A phenylalanine on one strand of the target lies at the heart of this site, touched by two helices and a strand of the binder. The target is a GNAT family N-acetyltransferase from Stappiaceae, and the binder is a 73-residue minibinder. All structures and effects described here are computed, not measured.

Target sequence: MRQQDFEEISCLWEVWDTRALGVCAIETAVPGMVWSVWYDGQPAAAFGFSQASAFDPQHWQAWAFGTARFKRCVPLITRHILSLRPQIERDCRRLQVITMCGHDIAHRWIEALGAEREGRLKSYGRGGEDFLIYAWTGSDGARGGEQDNF

Starting binder: SIEMGPLTVDDAAAIYDEIAEQVERGDPDERPFAVGVPDPELAVARSPELRDVTPQRLNNAWPDLQVAVARSN

Predicted complex (target, then binder):
Amino acid sequence: MRQQDFEEISCLWEVWDTRALGVCAIETAVPGMVWSVWYDGQPAAAFGFSQASAFDPQHWQAWAFGTARFKRCVPLITRHILSLRPQIERDCRRLQVITMCGHDIAHRWIEALGAEREGRLKSYGRGGEDFLIYAWTGSDGARGGEQDNF
Amino acid sequence: SIEMGPLTVDDAAAIYDEIAEQVERGDPDERPFAVGVPDPELAVARSPELRDVTPQRLNNAWPDLQVAVARSN
Repeated sequence: MRQQDFEEISCLWEVWDTRALGVCAIETAVPGMVWSVWYDGQPAAAFGFSQASAFDPQHWQAWAFGTARFKRCVPLITRHILSLRPQIERDCRRLQVITMCGHDIAHRWIEALGAEREGRLKSYGRGGEDFLIYAWTGSDGARGGEQDNF
Repeated sequence: SIEMGPLTVDDAAAIYDEIAEQVERGDPDERPFAVGVPDPELAVARSPELRDVTPQRLNNAWPDLQVAVARSN
């Protein structure tokens, strides 16, 4: 949300039609690959993998949206993602994530999961915000005994 | 305790509603998190429930949410 222009909140509210976002997340999901997380009965996160293209079932996008409780669930979410590595390596040729440049903690988490930064998407956001695109690809570029696919 | 299960529309809405409230409050101790961009065009093509939402509006929703979350932090 733009903090300096309060009247834009109603426009952001339409963008943030949370039911529509939920339907979108489920309808684009790689089957069985989207989850909710609750911390002490309170909302913590929605995350998973979706198809990045209607025409390439092995090209996925990762996403995660969390409340302030997300940070308390990071170890569990991270272990869950790593446990999916065999399924991802079998079924996914390219997993990518697109994240706003100004969200440093998100970039650190994605990089810790083994993503390679591929580029800057200049003016990707409607306010002129730059985003970065990261990817995990097959076994190419793996270091040591660890694969870049989670 | 931490509970994880398959995502439902109701769960997603509750989670996204809480994120929106936290962004609006801007409390430095209550910072939400956001990464990634799903493909909303597939969703619109598959769901009558989204027929009144243009694909472009949904395409903008995820980058806008990331911007809002990042700026609230």

Each variant is built on and compared with the reference, the best design so far, which at first is the starting binder. Target residues are labelled as such, like the central target F65; all others belong to the binder.

## F33Y

F33, on the binder's second strand, pairs its backbone with target G66 and packs against target F70, H103, I105, A106 and W109. When introduced into this binder, F33Y has no predicted effect on binding. Tyrosine keeps all of these contacts except target H103, suggesting that the added hydroxyl fits but contributes little.

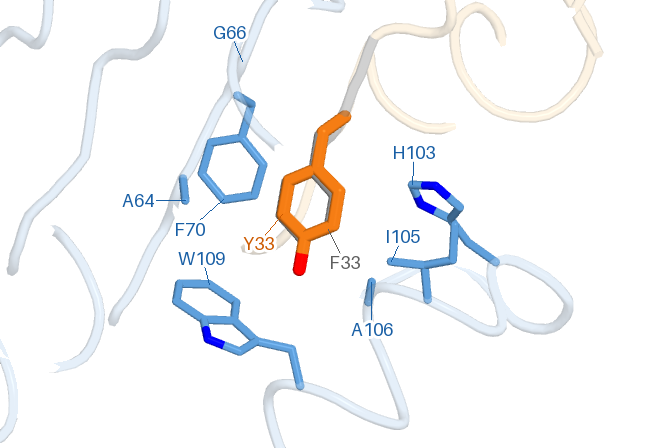
F33Y, with the old side chain in gray, the new one in orange, and target residues including F70, H103 and W109 in blue. Throughout, dashed lines are the polar contacts of just the one model drawn; the text follows the consensus of the predictions, so the two can differ.

## A34H

A34 touches target F65 and hydrogen-bonds through its backbone to target H103. The A34H variant is predicted to bind much like the reference. Histidine stays against target F65 but loses the hydrogen bond, perhaps offset by new packing from I15 and P38.

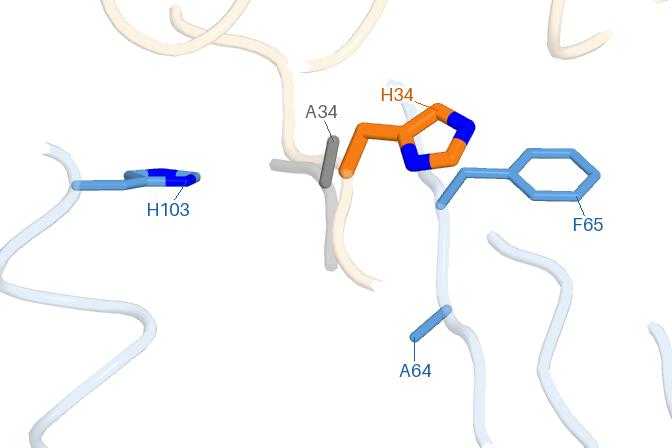
A34H beside target A64, F65 and H103.

## F33V

This replacement puts a small branched side chain where the F33 ring meets target F70 and the helix carrying target W109. Predicted consequence of F33V: preserved binding. Valine retains only the contact with target F70 and the backbone bond to target G66, so strand pairing may matter more here than ring packing.

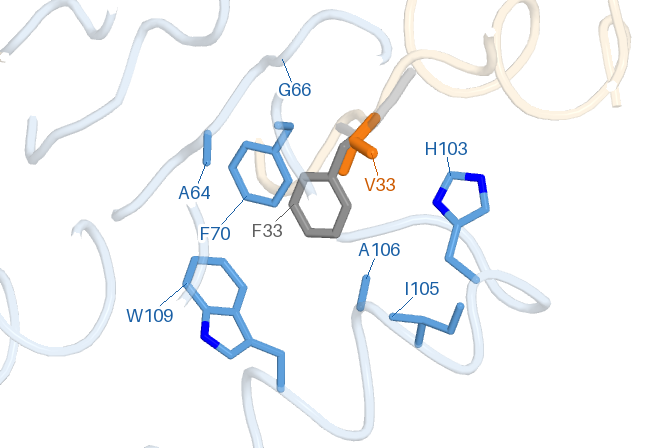
F33V with target G66, F70 and W109.

## A34V

Valine adds bulk at A34, whose methyl group rests on target F65. In this binder, A34V is expected to leave binding about the same. The backbone bond to target H103 survives while the packing is lost, the reverse of A34H. Neither contact seems essential by itself.

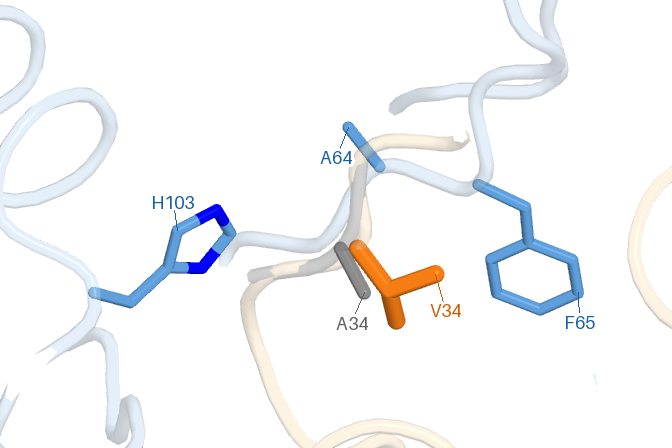
A34V near target A64, F65 and H103.

## Q22M

Q22, in the first helix, lies against target T67 and A68 and hydrogen-bonds to the latter's backbone. The Q22M variant is no different from the reference in modelled binding. Methionine keeps the packing without the hydrogen bond, which suggests that the bond adds little.

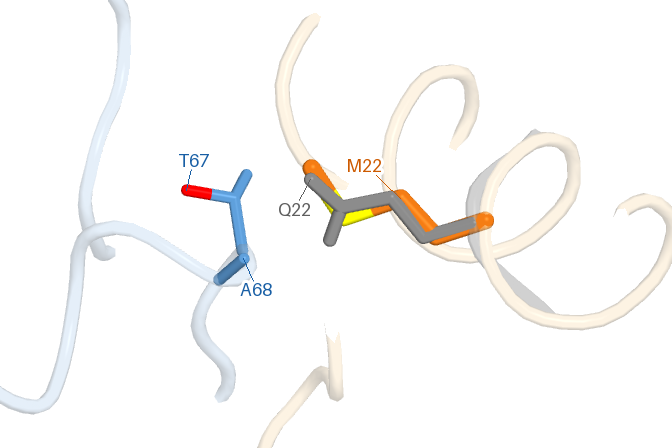
Q22M next to target T67 and A68.

## Q66Y

Q66, in the third helix, hydrogen-bonds to the backbone of target I98 and M100 and touches target F131. Computed consequence of Q66Y: preserved binding. Tyrosine keeps only the contact with target F131, and P63 loses its packing. New contacts from A70 and N73 to target H103 may compensate.

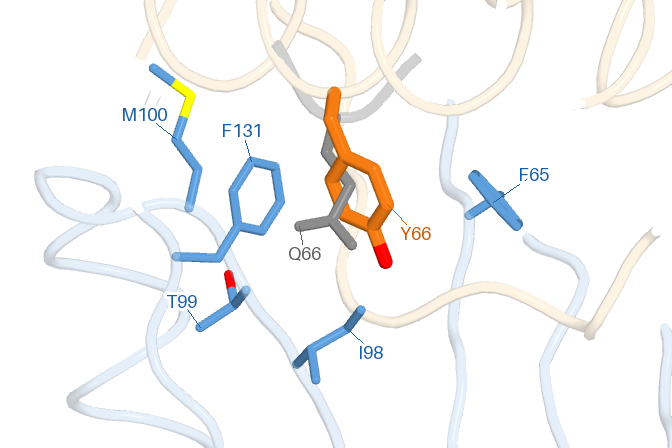
Q66Y among target I98, M100 and F131.

## T8I/V23A

T8, in a loop, grazes target I26, and V23, in the first helix, just reaches target M1. Introduced together, T8I/V23A has no appreciable effect on predicted binding. I8 remains peripheral and A23 has no lasting contact. D11 loses its hydrogen bond to target S36 at no evident cost.

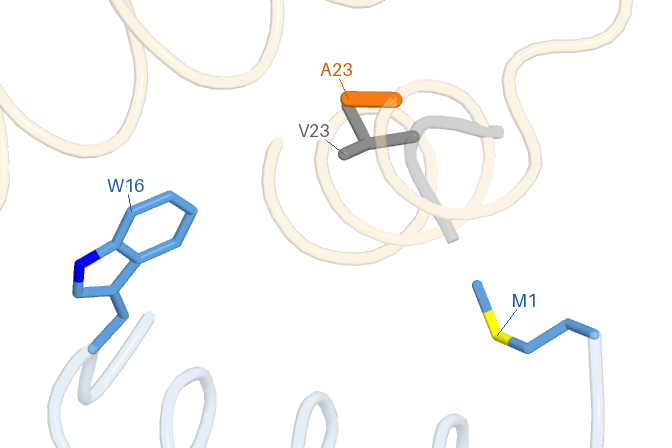
V23A with target M1 and W16.

## R31L/F33M

R31 is a loop residue that brushes target T67 and A68, while F33 sits against target F70, W109 and their neighbours. The R31L/F33M variant is predicted to match the reference. L31 stays marginal, and M33 touches target F70 and A106. The backbone bond to target G66 again persists, which may explain the tolerance.

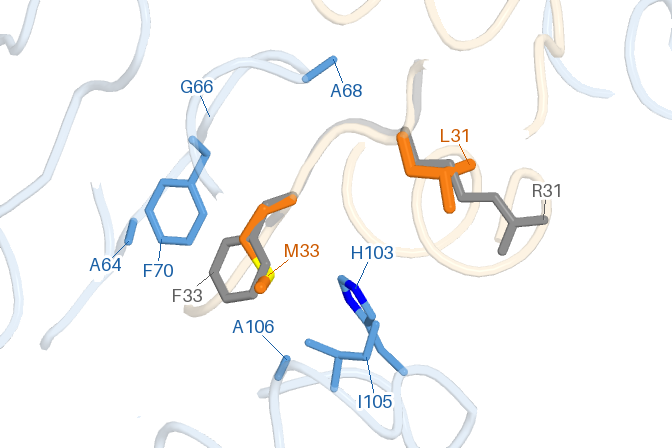
R31L/F33M alongside target G66, A68, F70 and A106.

## D64W

D64, in the third helix, forms a salt bridge with target R126. Expected consequence of D64W: essentially unchanged binding. Tryptophan gives up the bridge and only skims the arginine. The charge pair may be worth little, as is common where water competes for the charges.

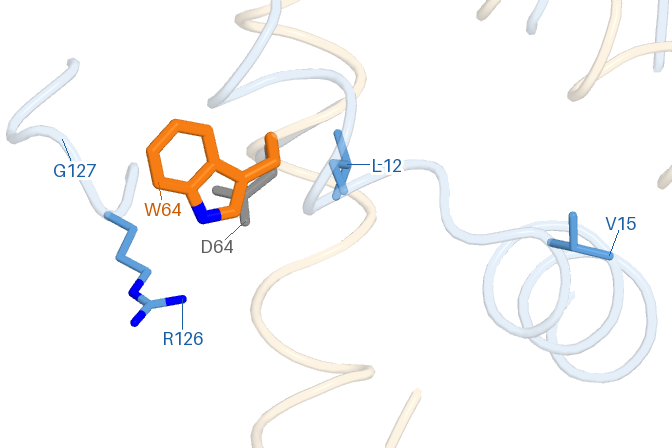
D64W with target L12, V15 and R126.

## A20R/V37M

A20, in the first helix, has no stable target contact. V37, in the loop after the second strand, touches target I98 and bonds through its backbone to target Q61. When introduced into this binder, A20R/V37M improves predicted binding, and the variant becomes the reference. R20 reaches target W13, while M37 keeps the valine's contacts and adds target Y124 and F131. Longer side chains reaching aromatic surfaces probably help, but neither replacement is tested alone.

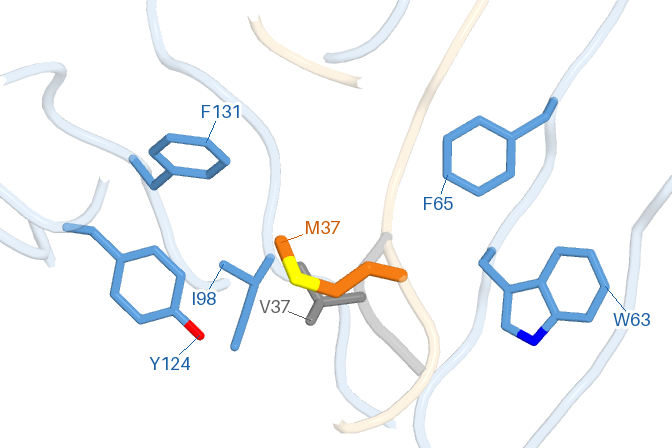
V37M amid target I98, Y124 and F131.

## M4L/Q22E

M4, on the first strand, nestles among target W35, V37, F47, L76 and H80, and Q22 contacts target T67 and A68. The M4L/Q22E variant is computed to bind about as well as the new reference. L4 loses only target V37, and E22 keeps the glutamine's contacts, so both replacements appear conservative.

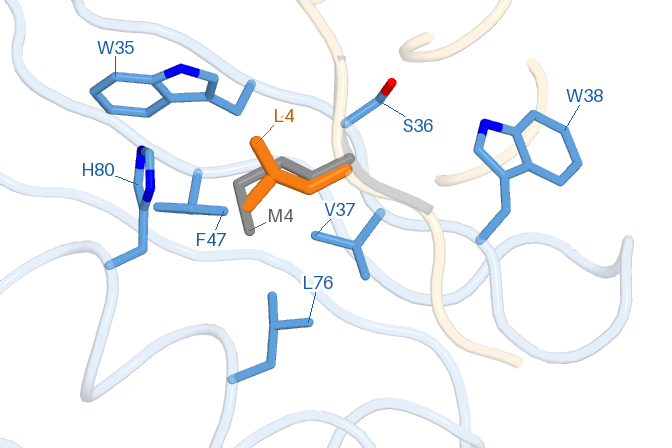
M4L surrounded by target W35, V37, F47, L76 and H80.

## D29Y/F33L

D29, in a loop, makes glancing contact with target K71, and F33 covers the patch around target F70 and W109. Predicted consequence of D29Y/F33L: preserved binding. Y29 finds no steady partner. L33 still touches both aromatics and pairs with target G66, further suggesting that this position needs no ring.

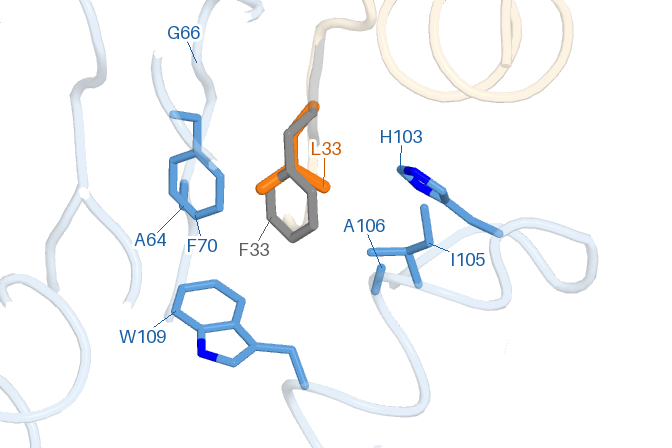
F33L with target G66, F70, A106 and W109.

## Y16L

Y16, in the first helix, packs against target T18, L21 and F65. Introducing Y16L improves modelled binding, and it is carried forward with A20R/V37M. Leucine touches the same residues, while I15 gains contact with target F65, A34 loses it, and A61 reaches target L21. The smaller, nonpolar side chain may let the surrounding helices settle more snugly.

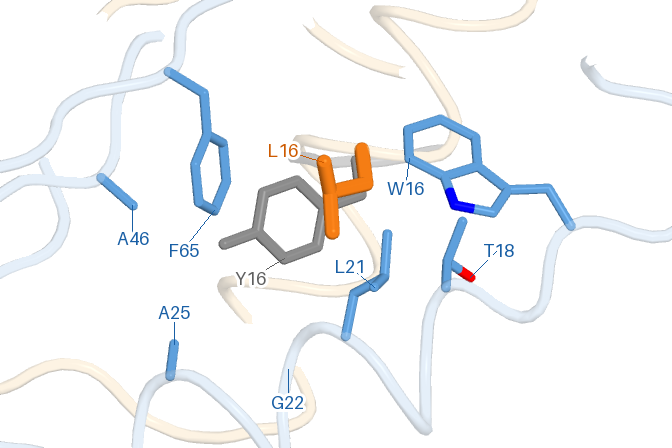
Y16L facing target T18, L21 and F65.

## L16I/D17E

L16 now lies against target T18, L21 and F65, and its neighbour D17 hydrogen-bonds to target T18. The L16I/D17E variant is on a par with the reference in predicted binding. I16 keeps the leucine's partners, while E17 loses the hydrogen bond. Either aliphatic shape seems to fit position 16, although isoleucine is seen only in this pair.

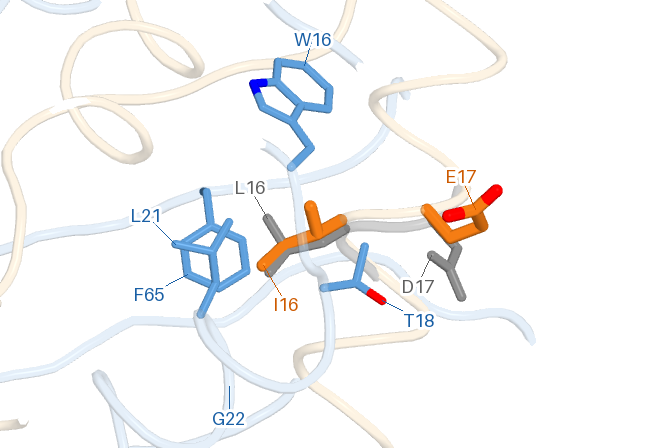
L16I/D17E beside target T18, L21 and F65.

## S47N

S47, in the loop after the second helix, rests on target E27. Modelled consequence of S47N: preserved binding. Asparagine makes the same contact. Nearby, E49 loses its salt bridge to target R19, hinting that this charge pair is also dispensable.

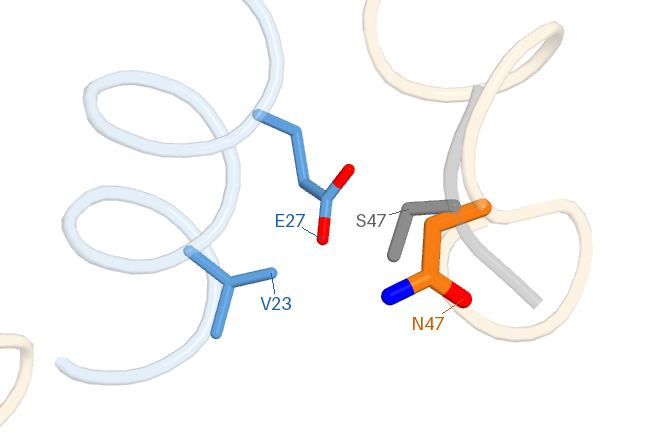
S47N near target V23 and E27.

## P63L

P63, in the third helix, contacts target Y124 and F131. When introduced into this binder, P63L is predicted to improve binding, and it joins the reference. Leucine packs against both rings as M37 loses touch with them, while L58 reaches target A20 and A70 reaches target M100. Leucine may cover the rings better, and it restores a backbone NH that could steady the helix.

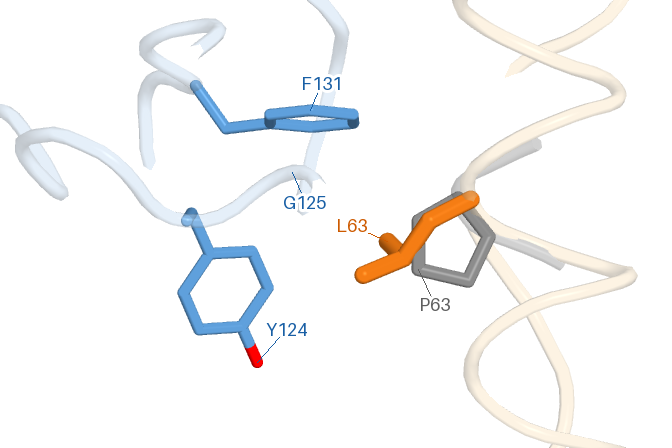
P63L with target Y124, G125 and F131.

## E3R

E3, on the first strand, pairs its backbone with target W38. The E3R variant is expected to bind no differently from the reference. Arginine keeps the pairing and lies against the tryptophan, while I2 loses contact with target C73. The backbone probably does most of the work at this position.

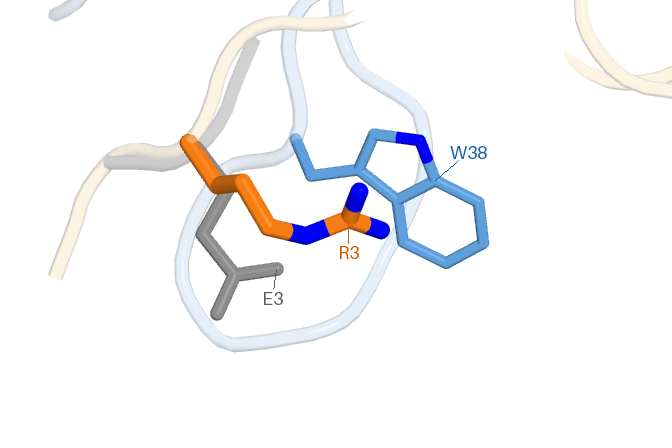
E3R beside target W38.

## The overall design and the site

The best design is A20R/V37M/Y16L/P63L. It is predicted to bind far better than the starting binder, and its interface is modelled with confidence.

Final binder: SIEMGPLTVDDAAAILDEIREQVERGDPDERPFAVGMPDPELAVARSPELRDVTPQRLNNAWLDLQVAVARSN

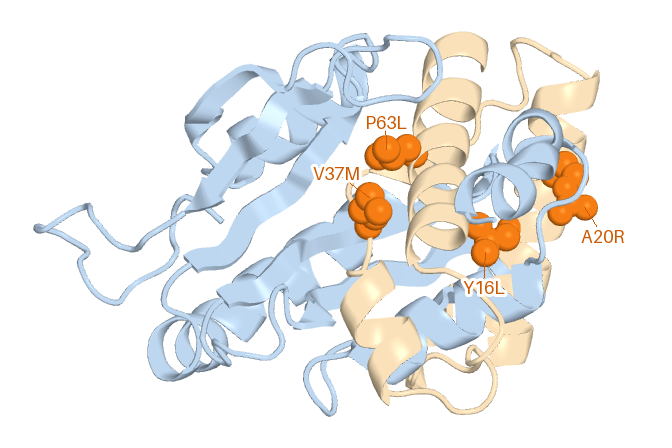
The final complex, with the target in pale blue, the binder in pale orange, and side chains that differ from the start as orange spheres.

The predictions favor a binder that combines backbone pairing with hydrophobic packing. The first strand pairs with target S36 and W38, supported by nonpolar side chains at positions 2, 4 and 7. The second pairs with target A64 and G66 through V35 and position 33, which accepts aromatic or aliphatic residues. I15, L16, I19 and W62 surround target F65.

The preferred side chains are a medium-sized aliphatic one at position 16, against target L21 and F65, and leucine at 63, against target Y124 and F131. Arginine at 20 and methionine at 37 are favored as a pair, though their contacts shift: in the final model R20 packs against target W16 and bonds to its backbone, while M37 retains only its backbone bond to target Q61.

No variant is predicted to be clearly worse than its reference, so the choices to avoid are those that were bettered: tyrosine at 16, proline at 63, and the short alanine and valine pair at 20 and 37. Extra bulk at 34, or trading polar contacts at 22, 64 and 66 for larger, more hydrophobic side chains, brings no predicted gain.